The target was a GIY-YIG domain-containing protein from Hyphomicrobiales: MSNLPFRPYTSVSPPTILWHGQSGVRYPFELWPIGTVFRDHPGVYIFCKPAANGNWDAVYIGETKSFQSRLTDGLAQHHQWVSIVHCGASHLCVMHVPGGLTLRERIETDLRRHIKTPCNLQ

The starting binder was an antibody Fv: VH: QVQLQESGPGLVKPSETLSLTCTVSGGSIDYSILSWVRQPPGKGLEWIGYILSSGFTDYNPSLKSRLTISVDMSKSQFSLTLSSATAADTAVYYCARMELDEDGEEIVYWGQGTLVTVSS VL: DIVMTQSPLSLPVTPGEPASISCRSSQSLLDSDGDNDLAWYLQKPGQSPQLLIYLGSNRASGVPDRFSGSGSGTDFTLKISRVEAEDVGVYYCMQYFDIPYTFGQGTRLEIK

Here is the predicted structure of the unmutated complex.
């Protein structure tokens, strides 16, 4: 089991994927398969799919006050879910961000301004 | 047990740079909000800014042109510099670390605070 | 900047009695998640601030249940159901809805 309160209930340590913001900040995200059971923690998430040479392409960038609610319990009700699946997303990158909506939105915007989403869902 | 300790010069001359470091012990600072807050003697609290372990920052616009907050993950430290100091910068400076506890409730750890006096 | 206005500024109380502190913001703190981005802090004499309430009404880790926060939008209240001697200090509300984050001017709670 992870001893970090935001991680899924599992013994597996996930890979870290760095996503770059327009600010130049390199954000460390944990990479998990879609279907992972997440805890009730806030943060920023990126639906993604494999790219060549072990890299990842972003499909959709969002934020939530609850990974559990948005990415586990409410996944099928995500307003972009059908499009995310049709664009080939297989994984989620998550990064825990406490401290309220303003901070999550500022990070989400920083990422969206730099990262191309091939399906133009953003 | 998580502890925070401010360090730096207690006396700064006008026009010089005020510089403080917060050392965090007793836990990782990954995924925490690392903040600076100040309190002029006998007055209320003023938010200075924060940094995340990723390096993302937001600053109080009133200070932004003179302000840098940085983090050194290898030393579990984050720092504040405020250039062109004036008497208005005299305050007790606090560092703070905000995160979630094991039950998902918010918790904030604070340093003891350090008085910085800007005087000739 | 969002201005935070507290009342009263001084609050003498008898131990065991309830206390109530008001905080008003110059604009709504209700975010698009439906949460109020408002915190309450206590600064005891000679000490650093400590978080009591976040998101308007949630008690922070380790805070006794005699403390409660309520309100929404622009009007917020901190209540202490039974004041104890260790509750003495200055209470601050703080908004974190928008940058810069701002504090109220403080309410000094004293035992009379």

The site centered on a target helix running from L101 to D110 and the P98–G99–G100 loop leading into it. The antibody's heavy chain (HC) laid hydrophobic side chains against target H96, P98 and L103 and formed a salt bridge with R106. Its light chain (LC) presented aspartates to target K65 and R104.

Binder residues carry an HC or LC label here, and unlabeled residues belong to the target. Numbering is sequential along each chain and follows no antibody scheme. Every structure and every verdict on binding came from a prediction, and nothing was measured. Each trial made one substitution in the template, meaning the best design up to that point.

The first trial was HC M98→H, and its predicted effect was strongly negative. The methionine, in CDR-H3, had rested against target P98 and G99. With histidine there, the antibody could not be placed reliably on the target. A proline and a glycine offer little side-chain polarity, so a flexible, nonpolar methionine probably suited them better than a rigid, polar ring.

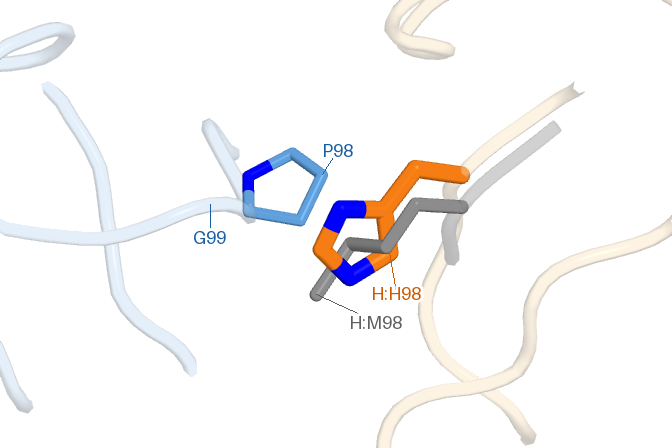
HC M98→H beside target P98 and G99, with the old side chain in gray, the new one in orange and target residues in blue. In every panel, a dashed line is a polar contact in that particular model; the text follows the consensus of the predictions, so the two can differ.

LC S32→V, in CDR-L1, also had a strongly negative predicted effect. The serine had only grazed target L101 and E105, and the valine design gave no trustworthy complex. Such faint contacts do not explain so large a loss, though the loop may have needed a small or polar residue to hold its shape.

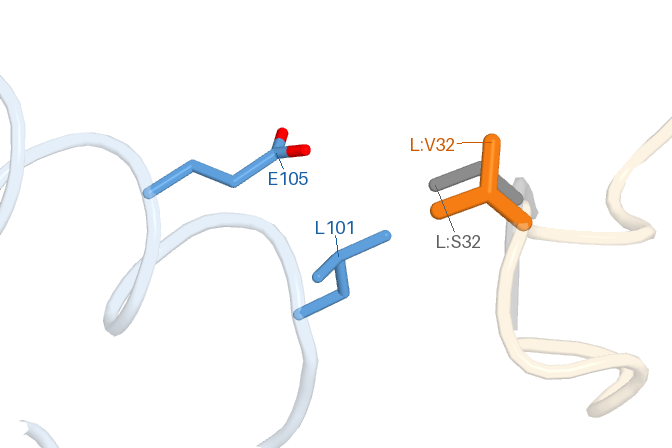
LC S32→V with target L101 and E105.

For LC Y96→L, in CDR-L3, the predicted effect was large and negative. The tyrosine had lain at the fringe of target G99, G100 and T102, and the leucine version had no dependable binding geometry. Leucine is hydrophobic but cannot reproduce a broad, flat ring, which may have mattered more than the light contacts suggested.

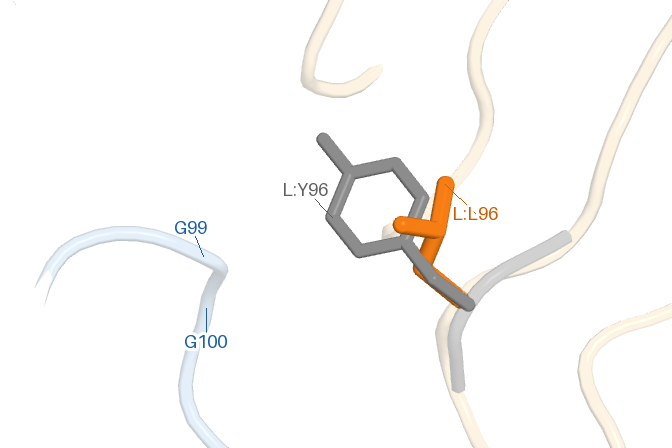
LC Y96→L near target G99 and G100.

Next came HC F56→L, in CDR-H2, with a strongly positive predicted effect. Phenylalanine had contacted target Y27, L103, R106 and I107. Leucine kept Y27 and R106, gave up the other two and reached V25. New backbone hydrogen bonds also appeared, from HC T57 to target R106 and from HC E102 and HC G104 to target H41, while HC M98 lost touch with G99.

The smaller side chain may have let the whole heavy chain settle differently, so that the benefit arose partly away from the substitution itself. This design became the template.

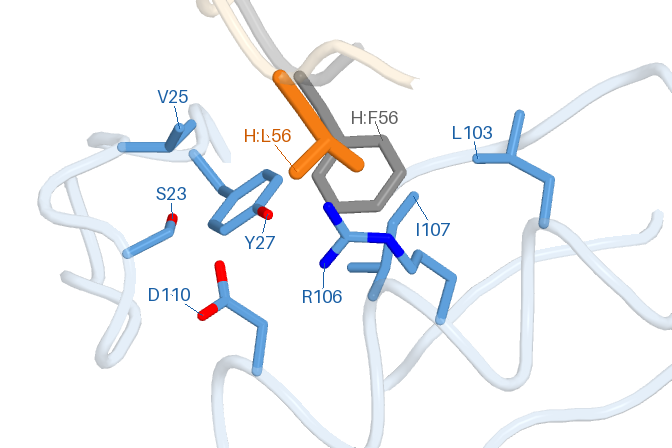
HC F56→L among target S23, V25, Y27, L103, R106, I107 and D110.

On that template, LC Y96→M had a sharply negative predicted effect. The tyrosine now sat against target G99, and methionine did the same, so the contacts did not account for the difference. Taken with the leucine result, this suggested that a generic hydrophobic side chain was not enough at this position.

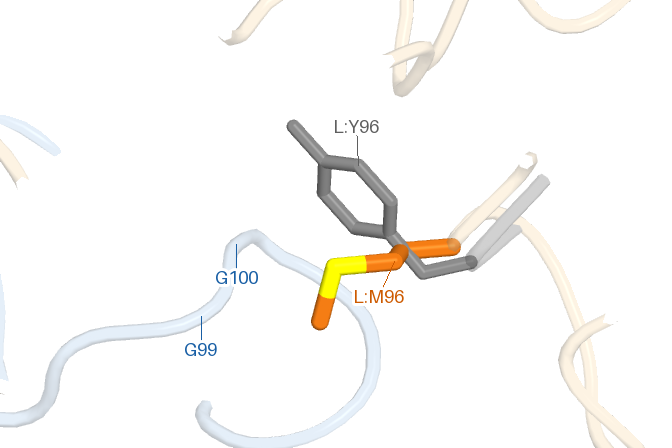
LC Y96→M with target G99 and G100.

Reversing a CDR-L1 charge with LC D35→K gave a negative predicted effect. The aspartate had formed a salt bridge with target K65, whereas the new lysine hardly reached that residue. The likely cost was the exchange of an attractive pair for two positive charges that tend to avoid each other.

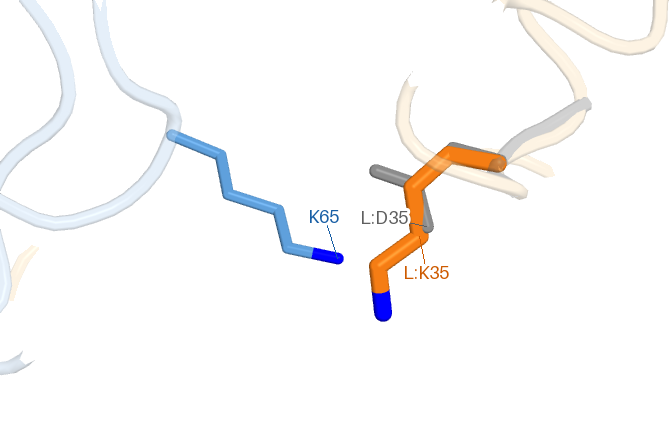
LC D35→K and target K65.

The predicted effect of HC D58→W, in CDR-H2, was strongly negative. The aspartate had lain against target R106 and paired with its charge, and with tryptophan no credible complex emerged. The substitution removed the acid and added a bulky ring system at the same time, and either could have disturbed the fit against the helix.

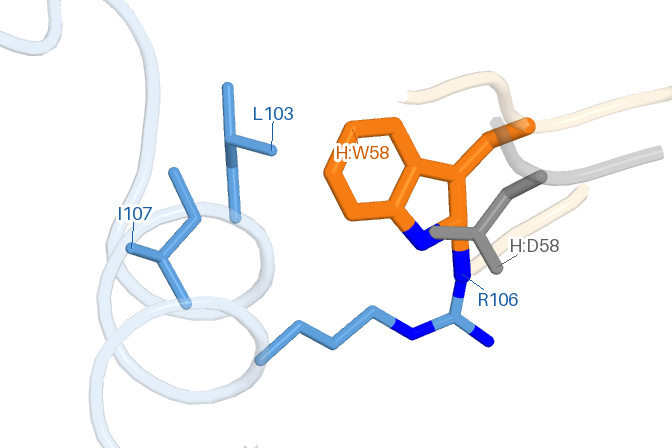
HC D58→W alongside target L103, R106 and I107.

In CDR-H3, HC G104→R produced a negative predicted effect. Glycine had made a backbone hydrogen bond to target H41. Arginine leaned on D40 and H41 and gained a salt bridge with D40, but the backbone bond disappeared. Glycine allows backbone angles that other residues resist, and the resulting loop shape may have been worth more than a new charge pair.

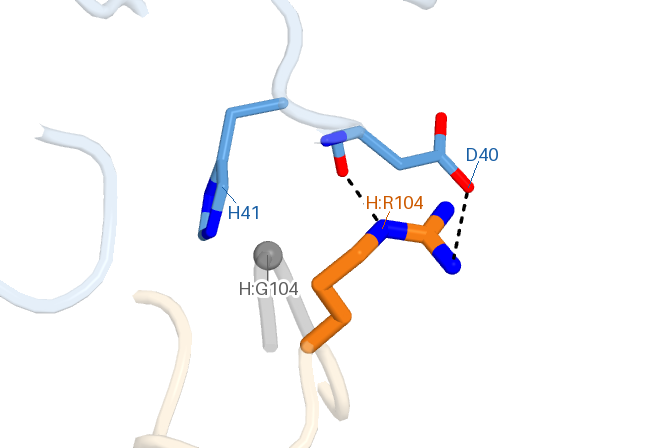
HC G104→R next to target D40 and H41.

HC L56→H returned to CDR-H2, and the predicted effect was heavily negative. Leucine had nestled against target V25, Y27 and R106, while histidine left the antibody's placement uncertain. Both rings tried here, phenylalanine and histidine, fared much worse than leucine. That pointed to a preference for an aliphatic shape, with histidine's polarity perhaps a further handicap beside V25.

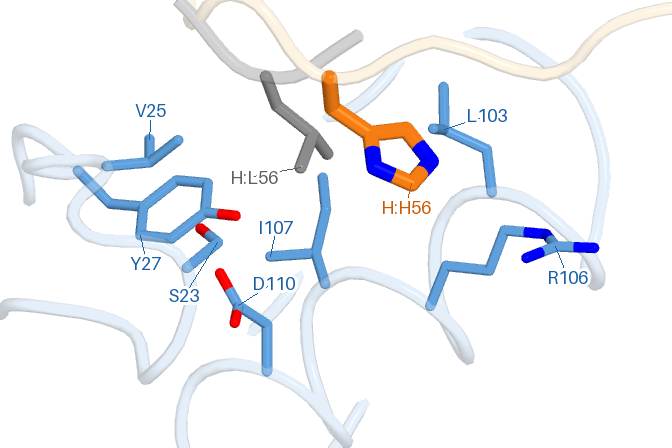
HC L56→H among target S23, V25, Y27, L103, R106, I107 and D110.

With LC Y96→F, the predicted effect was about neutral. Phenylalanine preserved the contact with target G99 and added G100. Since the hydroxyl could go at no evident cost, while leucine and methionine had both done badly, the aromatic ring seemed to be the useful part. Flat rings can lie closely against the exposed backbone of glycines. The template kept its tyrosine.

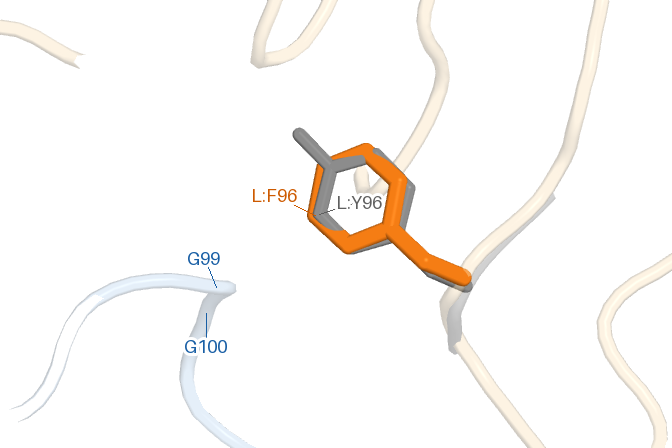
LC Y96→F beside target G99 and G100.

Turning an acid into its amide, LC D33→N, had a negative predicted effect. This CDR-L1 aspartate had formed a salt bridge with target R104 despite sitting close to the like charge of E63. Asparagine retained the backbone hydrogen bond and packing with K65, but lost the salt bridge and a contact with L101. Those losses apparently outweighed any relief from repulsion by E63.

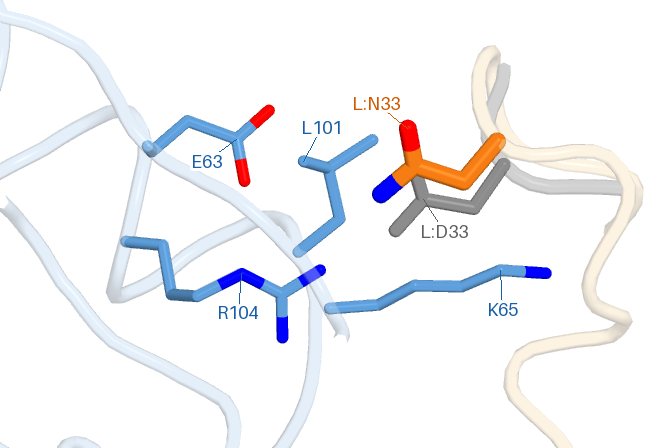
LC D33→N with target E63, K65, L101 and R104.

LC F97→K followed in CDR-L3, and its predicted effect was positive. Both residues made a backbone hydrogen bond to target T102, so the contacts offered no explanation for the gain. One possibility is that a side chain with no packing partner on the target was better off charged and solvated than aromatic. The lysine joined HC L56 in the template.

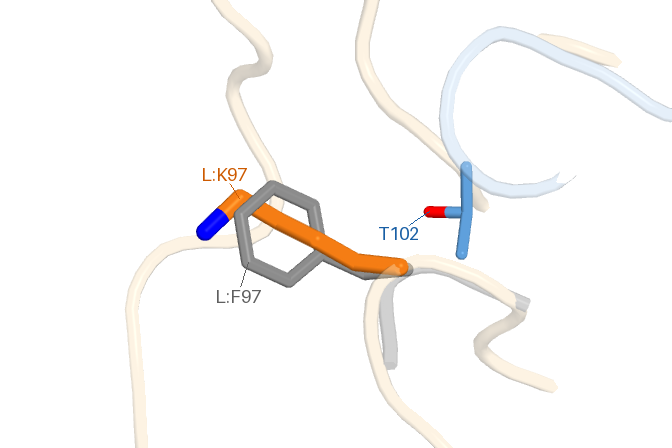
LC F97→K and target T102.

LC Y96→M was then tried again, now beside LC K97, and the predicted effect was negative. As before, methionine and tyrosine each touched target G99. The penalty was milder on this template, but its direction again fitted a preference for an aromatic ring.

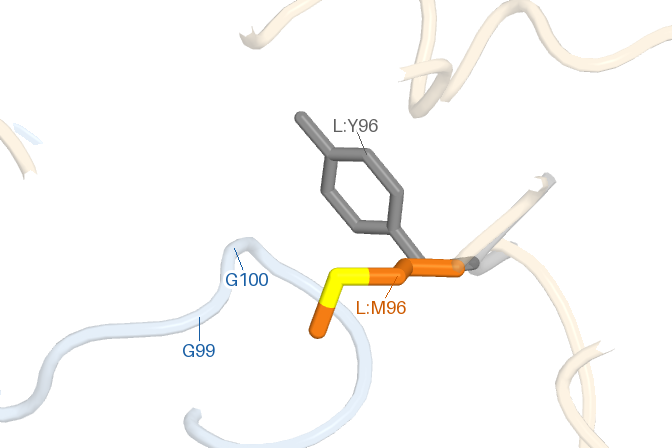
LC Y96→M near target G99 and G100.

HC E102→N, in CDR-H3, left the prediction essentially unchanged. Asparagine made the same backbone hydrogen bond to target H41 as glutamate had. A main-chain interaction can survive a change in side-chain length and charge, which probably explained the tolerance. Glutamate stayed in the template.

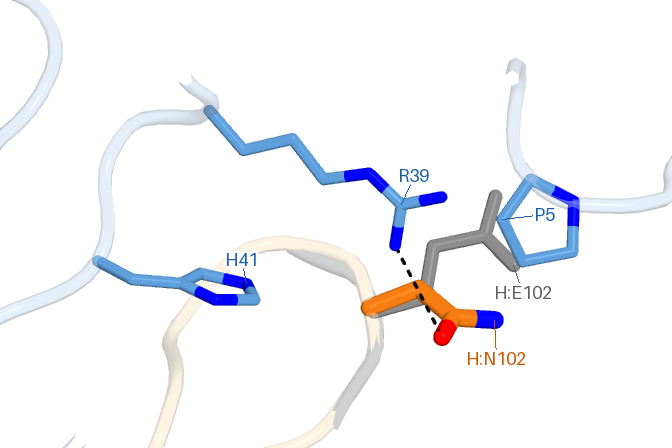
HC E102→N with target P5, R39 and H41.

In CDR-H1, HC I33→L brought a positive predicted effect. Isoleucine had touched both target P98 and L103, whereas leucine touched only L103, so the gain was not evident from the contacts alone. The two side chains are the same size but branch at different carbons, and leucine may simply have fitted against the helix with less strain. The substitution was carried forward.

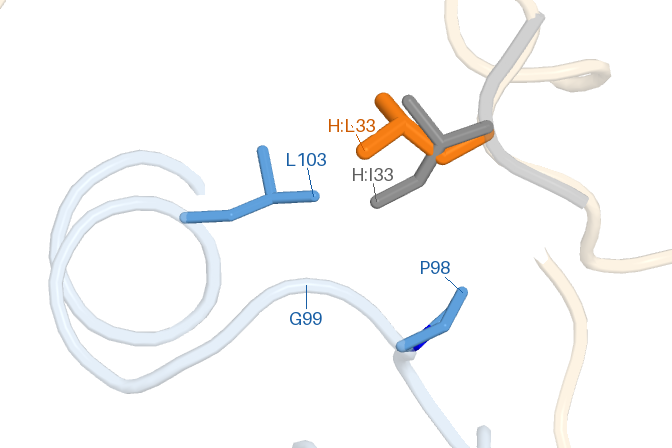
HC I33→L alongside target P98, G99 and L103.

For HC D58→N, the predicted effect was negative. Asparagine still lay against target R106, but an ordinary hydrogen bond replaced the salt bridge, and nearby HC L52 lost its contact with L103. Unlike the earlier tryptophan, asparagine is almost the same size as aspartate, which made this better evidence that the charge itself mattered.

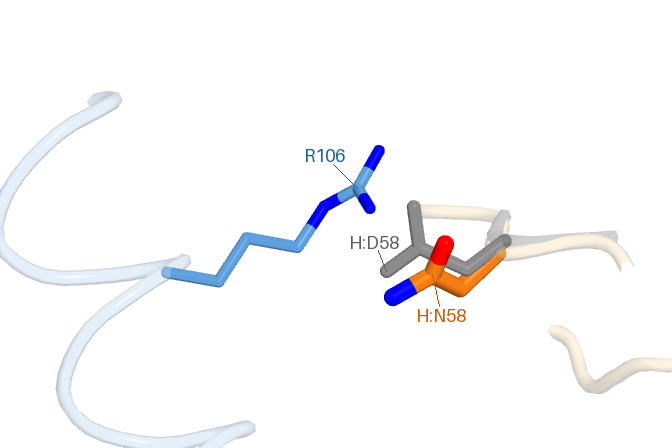
HC D58→N and target R106.

HC T57→S, in CDR-H2, was roughly neutral in its predicted effect. Threonine's backbone hydrogen bond to target R106 gave way to a marginal contact, and HC D58 stopped packing against that arginine, although their salt bridge remained. The charge pair thus seemed more important than the finer contacts around it. The template retained threonine.

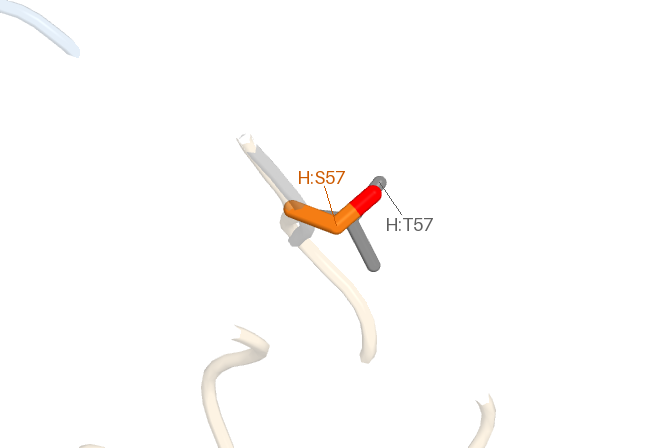
Close-up of HC T57→S.

The best design overall combined HC F56→L, LC F97→K and HC I33→L: VH: QVQLQESGPGLVKPSETLSLTCTVSGGSIDYSLLSWVRQPPGKGLEWIGYILSSGLTDYNPSLKSRLTISVDMSKSQFSLTLSSATAADTAVYYCARMELDEDGEEIVYWGQGTLVTVSS VL: DIVMTQSPLSLPVTPGEPASISCRSSQSLLDSDGDNDLAWYLQKPGQSPQLLIYLGSNRASGVPDRFSGSGSGTDFTLKISRVEAEDVGVYYCMQYKDIPYTFGQGTRLEIK

Its interface was modeled with confidence, and its predicted binding was far better than that of the starting antibody.

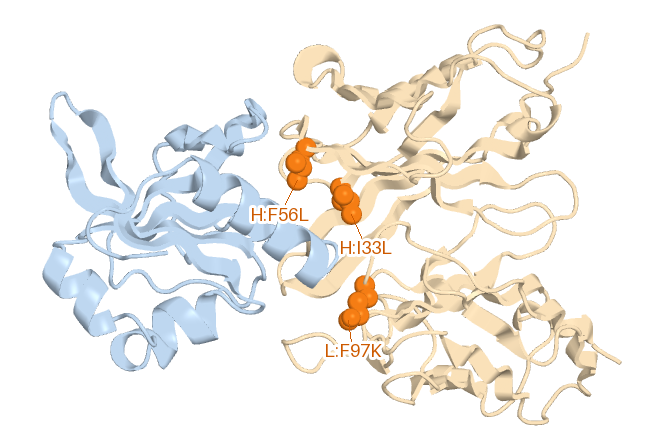
The whole final complex, with the target in pale blue, the binder in pale orange and the side chains that differ from the start as orange spheres.

Against this target, the predictions favored well-fitted hydrophobic side chains along the helix and the segment before it. HC L33, HC Y50 and HC L52 gathered around target L103, while HC Y31, HC M98 and HC L100 covered the stretch from M95 to P98. Leucine was the best residue tried at HC 56, facing V25 and R106, and it also beat isoleucine at HC 33. Beside target G99, LC 96 called for an aromatic ring, either tyrosine or phenylalanine.

Around that core, they favored acids opposite the target's basic residues: HC D58 for R106, LC D33 for R104 and LC D35 for K65. Some positions that bonded through the backbone allowed more freedom, with lysine preferred to phenylalanine at LC 97 and asparagine tolerated at HC 102, but HC 104 did better as glycine next to H41. The changes to avoid were neutralizing or reversing those aspartates, putting histidine at HC 56 or HC 98, removing the ring at LC 96, and placing valine at LC 32 or arginine at HC 104.